# Reading an antibody interface with a putative Se/S carrier protein

The target is a putative Se/S carrier protein-like domain-containing protein from Bacillota, possibly one domain of it. Its site combines a helix face, neighbouring strands and the loops beside them.

Target sequence: MREKKLWLIITFHTTTAAMAMEAMCAAKNLPGRLIPVPREITAGCGMSWRAPVESREKLVSAAAEAGIAVDGTYELML

Starting antibody Fv: VH: QVQLQQSGPRLVRPSQTLSLTCAISGDSVSNKYAWDSWIRQSPSRGLEWLGRTLYLSEWYNDYAVSVKSRITVNPDTSRNQFTLQLNSVTPEDTALYYCARVVLILGPDGGTAEHYWGQGTLVTVSS VL: QSALTQPASVSGSPGQSITISCTGTSSDVRYLGNANWYQQHPDKAPKVLLYEVTNRPSGVSSRFSGSKSGNTASLTISGLQAEDQADYHCSSFTDPRSFVFGGGTKLTVL

Folding the sequences together gives this model.
Amino acid sequence: MREKKLWLIITFHTTTAAMAMEAMCAAKNLPGRLIPVPREITAGCGMSWRAPVESREKLVSAAAEAGIAVDGTYELML
Amino acid sequence: QVQLQQSGPRLVRPSQTLSLTCAISGDSVSNKYAWDSWIRQSPSRGLEWLGRTLYLSEWYNDYAVSVKSRITVNPDTSRNQFTLQLNSVTPEDTALYYCARVVLILGPDGGTAEHYWGQGTLVTVSS
Amino acid sequence: QSALTQPASVSGSPGQSITISCTGTSSDVRYLGNANWYQQHPDKAPKVLLYEVTNRPSGVSSRFSGSKSGNTASLTISGLQAEDQADYHCSSFTDPRSFVFGGGTKLTVL
Repeated sequence: MREKKLWLIITFHTTTAAMAMEAMCAAKNLPGRLIPVPREITAGCGMSWRAPVESREKLVSAAAEAGIAVDGTYELML
Repeated sequence: QVQLQQSGPRLVRPSQTLSLTCAISGDSVSNKYAWDSWIRQSPSRGLEWLGRTLYLSEWYNDYAVSVKSRITVNPDTSRNQFTLQLNSVTPEDTALYYCARVVLILGPDGGTAEHYWGQGTLVTVSS
Repeated sequence: QSALTQPASVSGSPGQSITISCTGTSSDVRYLGNANWYQQHPDKAPKVLLYEVTNRPSGVSSRFSGSKSGNTASLTISGLQAEDQADYHCSSFTDPRSFVFGGGTKLTVL
């Protein structure tokens, strides 16, 4: 059985914002990837950004600078 | 440029499996900036989203609660298509079935979405 | 009996503006920031007019505009034309991974 790990999950108000996050992270070599919003989370739309928890400040700051509207942030064992 | 072409039977008997295919041209079924859905339309229930498939480093599916026990949506990368399988059909599954694609495109002003629909397939479930 | 409620019909005269509403309960439409609008002429597939409340895909006339307030998304058609006579549908997520359509609105241009 696969051992769960603690992840940072960033949710977005729109799917286009989630795509913008992925494109920005690729361009700036920032960690993470898109996943469907985990079923434990009932807020946000469609897609979320999963990343190491230690990258929270860097990712939130980068999203804000890029004008990407974040809905919320979570830490989940996945 | 993206086009969706549907195929499949127009008559299915009760208790059988409804199988429909949606072939994609102009883009890949595994494009991570896209997802593909099945939607049906009937006079009694209007438009009804059934489920979707998308590729984000691995394949994911989401299904409407009303059909979750009976539905499978399968991508096929070798044929660049996706299918609907709906098991144990009844006359209440009679509907016009559409496949649809959403493609997200990043532009200078942020992300945009393009939407594409197949031509529709009227499926009758009857003895 | 959709989770999104639309009026069954709306009518207007050429040149007028009309508005079609799409209303849900707070629990069923908490993601109205993802509301979409579709136009459907007889015997044709739906065509997206608006996505994510206000955004028009390329090729959609600026006569179509969208807004949202509370639990209601609205489609406004200005400068009504005969070819606008069609069915109009709304949609939204009901949770991050589930999607629902409204019951549809028949627009008649008189």

All structures and binding changes here are computed, and none is confirmed by measurement. H: and L: mark the antibody's heavy and light chains, and unprefixed residues belong to the target. Numbering is sequential along each chain. Each candidate is built on and compared with the reference, the best design so far.

## The light chain loops and their neighbours

Would L:R97Y help or hurt the interaction with the target?

Prediction: Hurt, and badly. In CDR-L3, L:Arg97 lies against Pro36 and Arg39 and hydrogen-bonds to the Val37 backbone. Tyrosine removes a positive charge near Arg39, but the candidate cannot be placed reliably. Arginine's reach and backbone bond probably outweigh any repulsion.

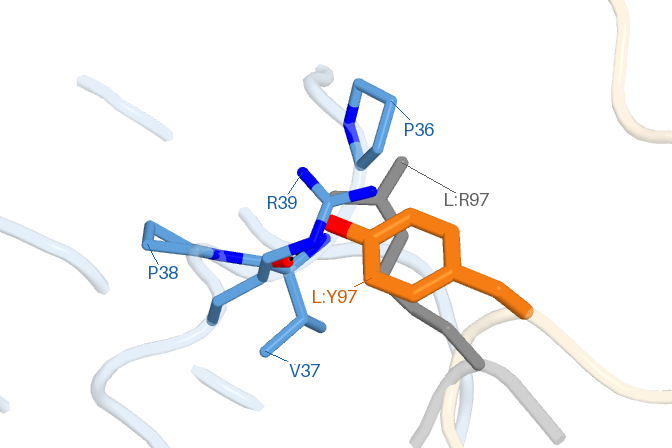
L:R97Y beside Pro36, Val37 and Arg39, with the old side chain gray, the new one orange and target residues blue. Each close-up shows one of several predicted models, with close polar atoms joined by dashes; the text counts only contacts that most of the models share.

Where does the candidate with L:Y31F and L:P96I stand relative to the reference?

Prediction: Behind it. L:Tyr31 in CDR-L1 hydrogen-bonds to the Thr42 backbone, while L:Pro96 in CDR-L3 touches Val37 and Thr42 and shares a backbone bond with Gly46. No dependable pose emerges. Losing either the hydroxyl or proline's rigidity could be responsible.

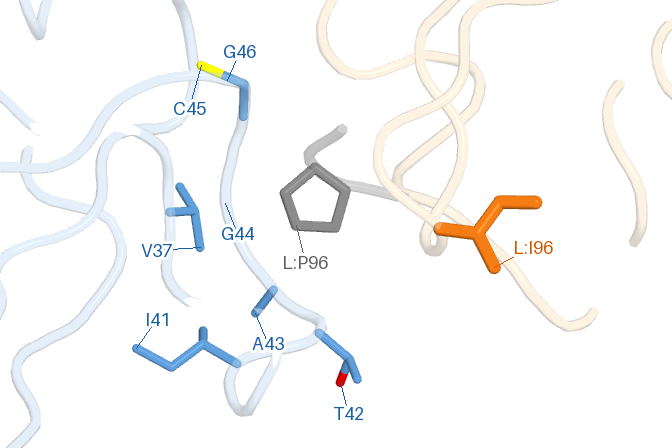
L:P96I laid onto the reference pose, near Val37, Thr42 and Gly46.

Could L:N34L boost affinity for the target?

Prediction: No, it likely reduces binding. L:Asn34 in CDR-L1 hydrogen-bonds to the His13 backbone. Leucine's placement is uncertain, but a bulkier, nonpolar group plausibly fits poorly against polar backbone atoms.

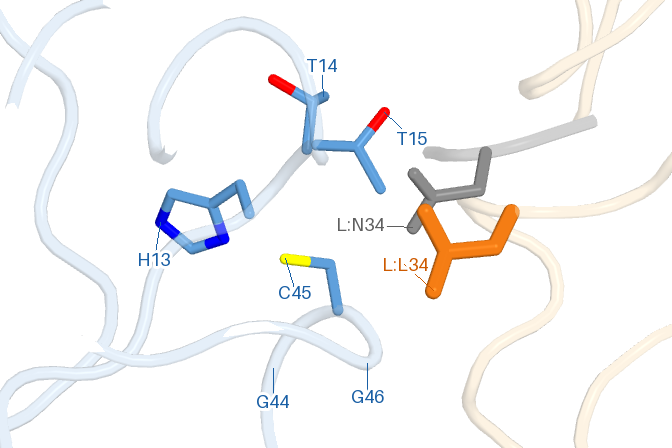
L:N34L beside His13, Thr15 and Gly44.

Would H:Y60R with L:E52L make the binder better?

Prediction: Probably not; it looks far worse. H:Tyr60 in CDR-H2 rests on Pro36 and hydrogen-bonds to Arg33. L:Glu52 in CDR-L2 touches Thr14 and bonds to the Thr15 and Thr16 backbone and the Thr16 side chain. Without a trustworthy pose, two causes remain plausible: arginine may repel Arg33, and leucine cannot replace the carboxylate's bonds.

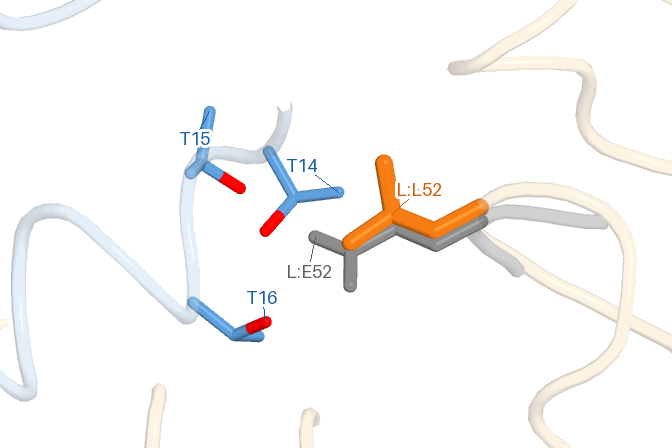
L:E52L laid onto the reference pose, near Thr14, Thr15 and Thr16.

Would L:E52S with L:P96W help or hurt?

Prediction: Hurt. Serine is probably too short to reproduce the glutamate's bonds at the start of the helix, and tryptophan may crowd proline's place by Val37 and Thr42. The new contacts are unresolved, and the two effects cannot be separated.

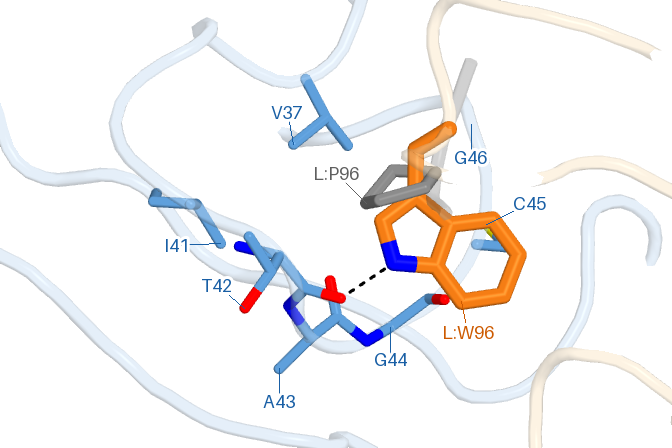
L:P96W beside Val37, Thr42 and Gly46.

## The helix face and the surface around Pro36

Where does H:G111I stand relative to the reference?

Prediction: Far ahead, and it becomes the reference. H:Gly111 in CDR-H3 only grazes Thr16, whereas isoleucine packs against Thr16, Met19 and Ala20. Covering this largely nonpolar helix patch probably explains the gain. Elsewhere, H:Ser57 meets Arg33, and L:Arg30 loses its bond to the Thr42 backbone.

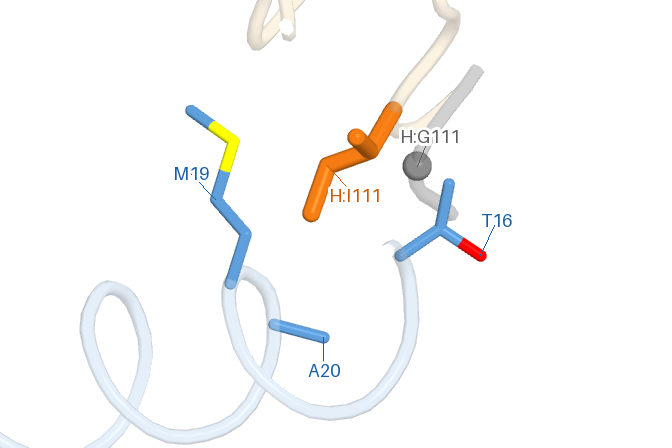
H:G111I beside Thr16, Met19 and Ala20.

Could H:Y60F strengthen binding?

Prediction: No, binding likely stays level, and the reference stands. Here H:Tyr60 only rests on Pro36, and phenylalanine does the same, so the hydroxyl appears dispensable. The contact between H:Ser57 and Arg33 disappears at no evident cost.

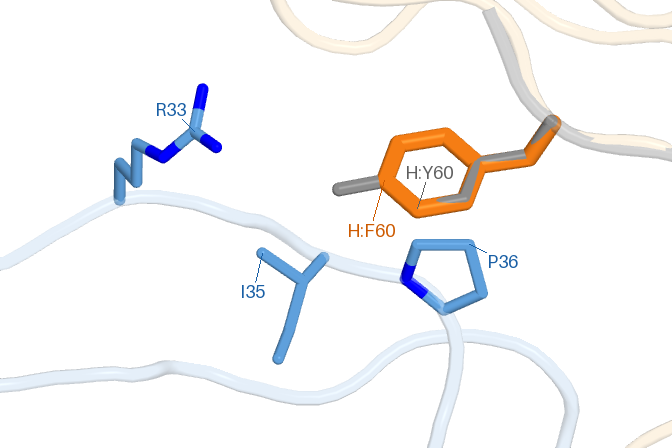
H:Y60F beside Arg33, Ile35 and Pro36.

Would L:P96W alone make the binder better?

Prediction: Probably not; it looks worse. Proline nestles against Val37, Thr42, Ala43 and Gly44 and bonds to Gly46 through its backbone. Tryptophan merely brushes Arg39, while L:Phe93 loses Gly46 and L:Arg97 loses its packing with Arg39. The large ring seems to spoil a close fit between loops.

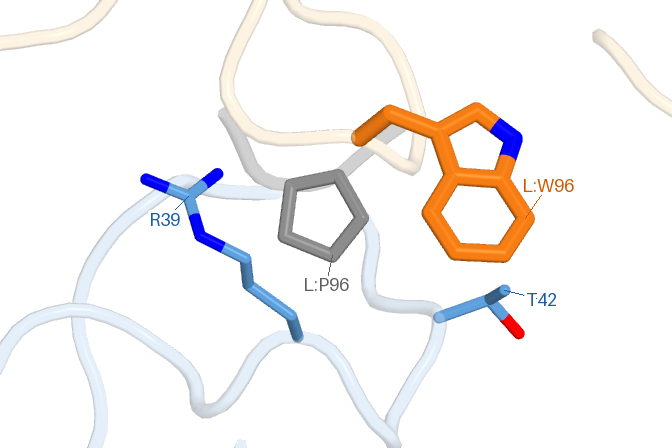
L:P96W near Arg39 and Thr42, with the reference laid onto the new pose.

Would H:L104I with H:I111Y help or hurt?

Prediction: Hurt, by a wide margin. In CDR-H3, H:Ile104 contacts Thr16 and Ala20 where leucine meets Met19. H:Tyr111 also gives up Met19, keeping Thr16 and Ala20 and reaching Gly67 and Ile68. The pose shifts: H:Tyr33 and H:Trp35 gain helix contacts, but the former loses Met19 and its Glu22 bond, and the latter loses Met47. The new shapes may together displace the heavy chain.

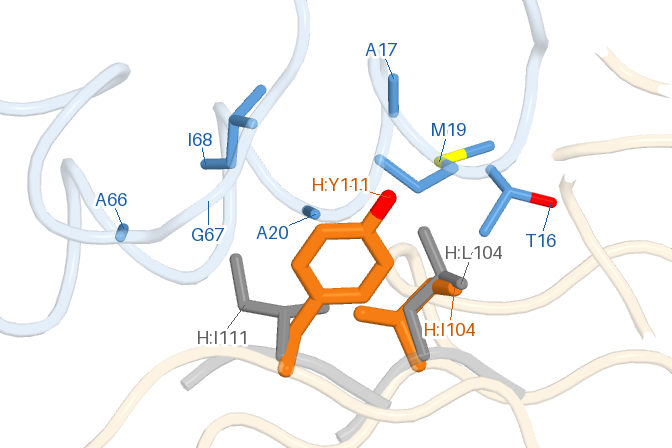
H:L104I and H:I111Y near Thr16, Met19, Ala20 and Ile68, with the reference laid onto the new pose.

Where does H:L56F with L:E52G stand against the reference?

Prediction: Far behind. H:Leu56 in CDR-H2 lies along Leu34, Ile35 and Pro36, with a backbone bond to Arg33. Phenylalanine may crowd that strand, while glycine deletes the carboxylate that holds Thr15 and Thr16. No reliable structure shows which matters more.

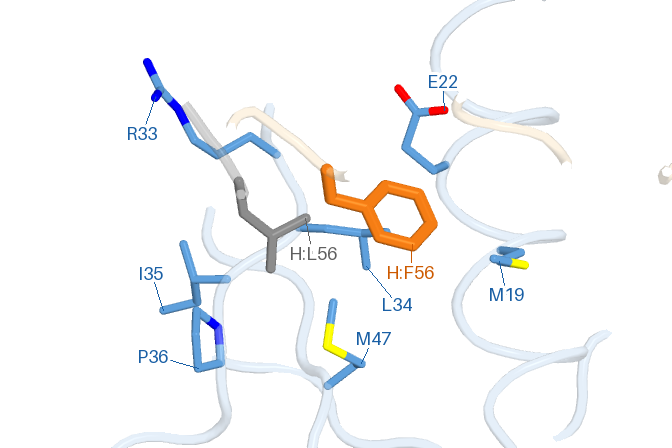
H:L56F beside Arg33, Leu34, Ile35, Pro36 and Met47.

Could H:L104Y with L:G33D boost affinity?

Prediction: Yes, it likely boosts binding, and both substitutions are carried forward. H:Leu104 touches only Met19, while tyrosine spans Thr15, Thr16 and Met19. L:Asp33 in CDR-L1, like the glycine, hardly reaches His13 and Thr14. H:Leu54 and H:Leu56 gain Met47 as H:Tyr33 loses Met19. Broader helix coverage is a plausible cause, though neither substitution is tested alone.

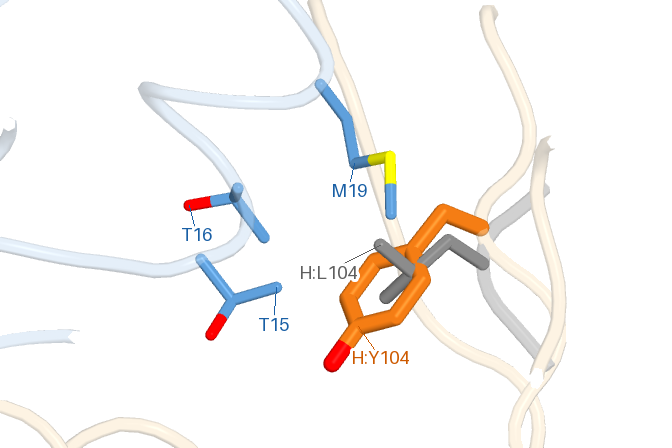
H:L104Y beside Thr15, Thr16 and Met19.

## Around Cys45 and Met47

Would L:F93R make the binder better?

Prediction: Probably not; it looks unchanged and is not kept. L:Phe93 in CDR-L3 covers Cys45 and Gly46. Arginine retains Cys45 and hydrogen-bonds to Thr15 and the Gly44 backbone. However, L:Asn34 loses its bond to the Thr15 backbone and H:Asp62 its salt bridge with Arg39, while a possible repulsion between H:Lys68 and Arg39 also goes. Gains and losses may cancel.

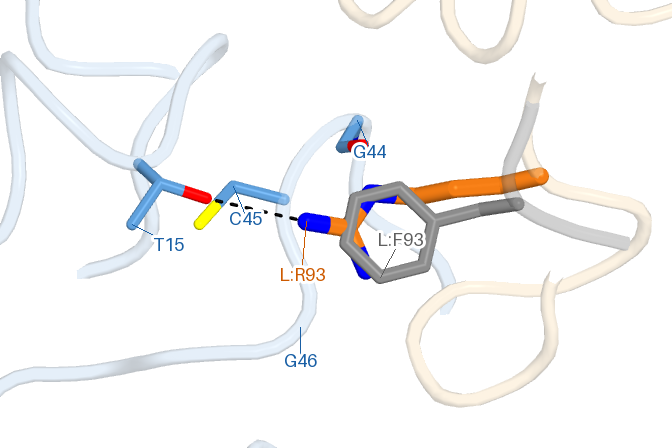
L:F93R beside Thr15, Gly44, Cys45 and Gly46.

Would H:W35F with L:F93P help or hurt?

Prediction: Help, and this candidate becomes the reference. In CDR-H1, H:Phe35 keeps tryptophan's contacts with Met19 and Met47 but drops Thr15. L:Pro93 leaves Cys45 and Gly46 and just skims Gly44, and L:Pro96 loses Thr42. The contacts do not explain the gain; relieved crowding or a stiffer CDR-L3 might.

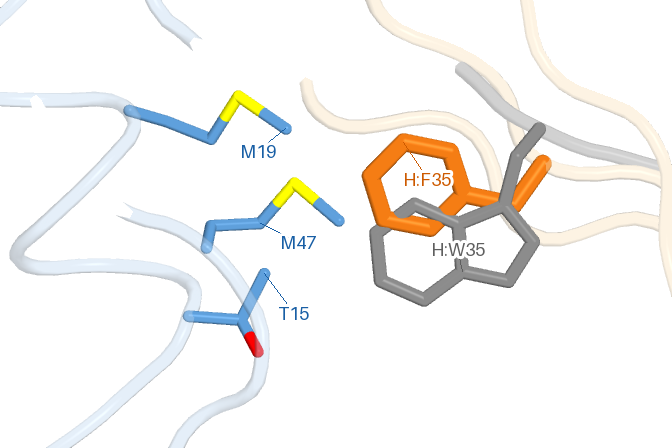
H:W35F beside Thr15, Met19 and Met47.

## Around Glu22, Arg33 and His13

Where does H:K32H with L:Y51E stand relative to the reference?

Prediction: Behind it. The salt bridge from H:Lys32 in CDR-H1 to Glu22 becomes a hydrogen bond from histidine, which is usually neutral. In the framework, L:Tyr51 grazes Thr16, while glutamate makes no lasting contact. Weaker charge pairing may contribute, as may a new negative charge beside L:Glu52.

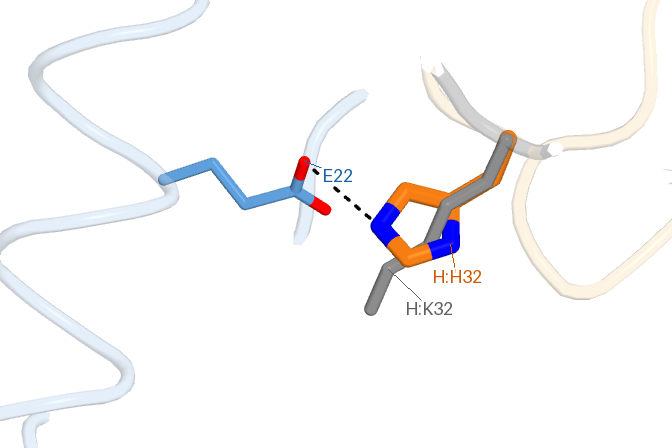
H:K32H beside Glu22.

Could H:Y60W with L:Y51F strengthen binding?

Prediction: No, binding likely stays level, and neither is kept. Tryptophan stays on Pro36 and adds Ile35, but lacks the Arg33 bond that tyrosine makes in this reference. L:Phe51 remains at the fringe of Thr16. Pro36 seems to accept several aromatic partners.

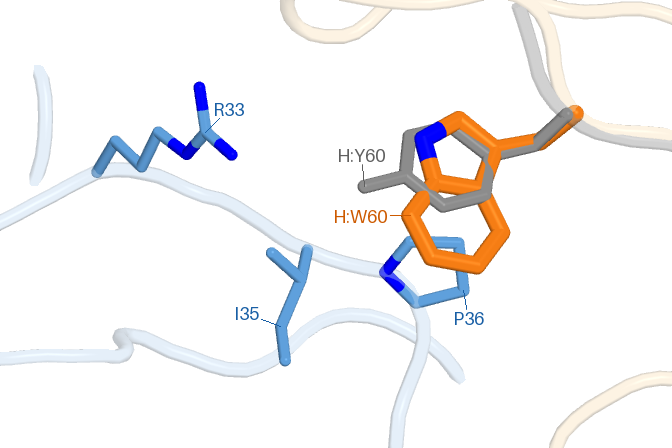
H:Y60W beside Arg33, Ile35 and Pro36.

Would L:N34H make the binder better?

Prediction: Probably not; it looks worse. Asparagine here bonds to the backbone of His13, Thr15 and Gly44. Histidine bonds only to Thr15, at both backbone and side chain, and presses against Thr14, Thr15 and Cys45. H:Tyr33 gains Met19 and H:Phe35 gains Thr15. Despite the added contacts, the ring may be too bulky for this spot, as leucine may be.

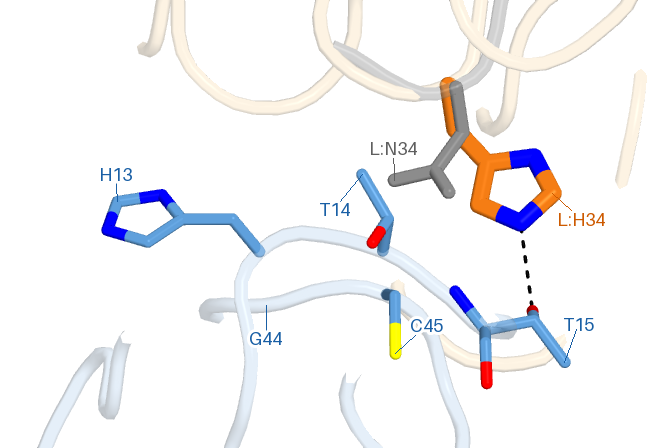
L:N34H beside His13, Thr14, Thr15, Gly44 and Cys45.

Would H:L56V with H:Y60Q help or hurt?

Prediction: Hurt. Valine retains Leu34, Ile35, Pro36 and Met47, and glutamine retains Pro36, but both positions lose their bonds to Arg33, and H:Glu58 loses its salt bridge there. Releasing Arg33 probably outweighs the new contacts of H:Tyr33 with Met19 and H:Phe35 with Thr15.

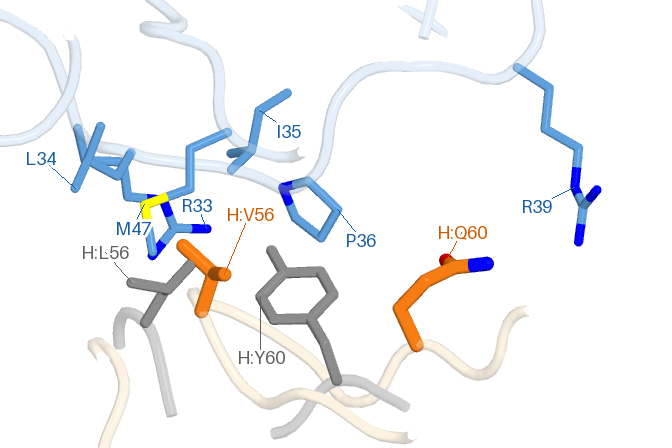
H:L56V and H:Y60Q beside Arg33, Ile35, Pro36 and Met47.

Where does L:D33N with L:N34S stand against the reference?

Prediction: Level with it, so the reference stays. L:Asp33 now hydrogen-bonds to His13, and asparagine does too. L:Ser34 gives up three backbone bonds and only brushes His13, Thr14 and Gly44. H:Phe35 gains Thr15 while H:Tyr33 loses Glu22. At L:34, staying small may matter more than keeping every bond.

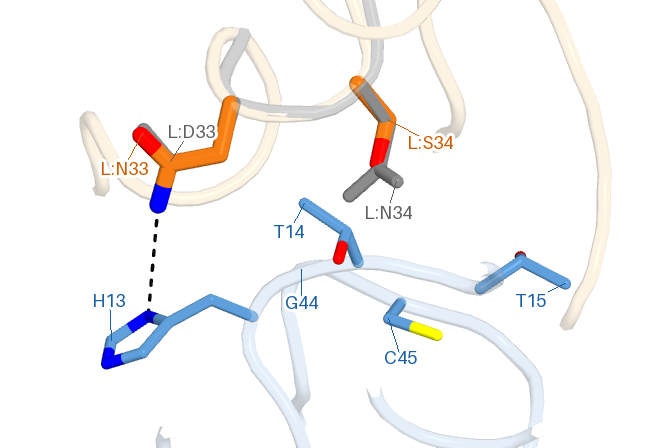
L:D33N and L:N34S beside His13, Thr14 and Gly44.

## The whole interface

The best design carries H:W35F, H:L104Y, H:G111I, L:G33D and L:F93P. It is predicted to bind far better than the start, and its interface is modelled with confidence.

Final sequence: VH: QVQLQQSGPRLVRPSQTLSLTCAISGDSVSNKYAFDSWIRQSPSRGLEWLGRTLYLSEWYNDYAVSVKSRITVNPDTSRNQFTLQLNSVTPEDTALYYCARVVYILGPDGITAEHYWGQGTLVTVSS VL: QSALTQPASVSGSPGQSITISCTGTSSDVRYLDNANWYQQHPDKAPKVLLYEVTNRPSGVSSRFSGSKSGNTASLTISGLQAEDQADYHCSSPTDPRSFVFGGGTKLTVL

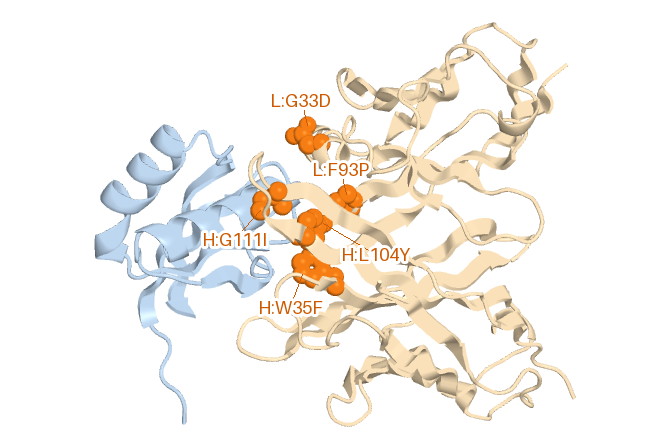
The final complex, with the target pale blue, the binder pale orange and side chains that differ from the start as orange spheres.

The predictions favor nonpolar coverage of the helix at Thr15, Thr16, Met19 and Ala20. Isoleucine at H:111 has the clearest support. Tyrosine at H:104 and phenylalanine at H:35, which also reaches Met47, each come ahead as part of a pair. Along the strand, the favored arrangement is leucine at H:56, an aromatic ring at H:60 and H:Glu58 opposite Arg33, with H:Lys32 pairing with Glu22 on the helix.

The light chain largely recognizes target backbone. Here the predictions favor glutamate at L:52, although it is only varied in pairs, a small polar residue at L:34, proline at L:96 and arginine at L:97. L:33 and L:93 appear more tolerant. They argue against bulk at L:34 or L:96, tyrosine at L:97, combining H:Ile104 with H:Tyr111, and substitutions that strip away the bonds to Arg33 or to the start of the helix.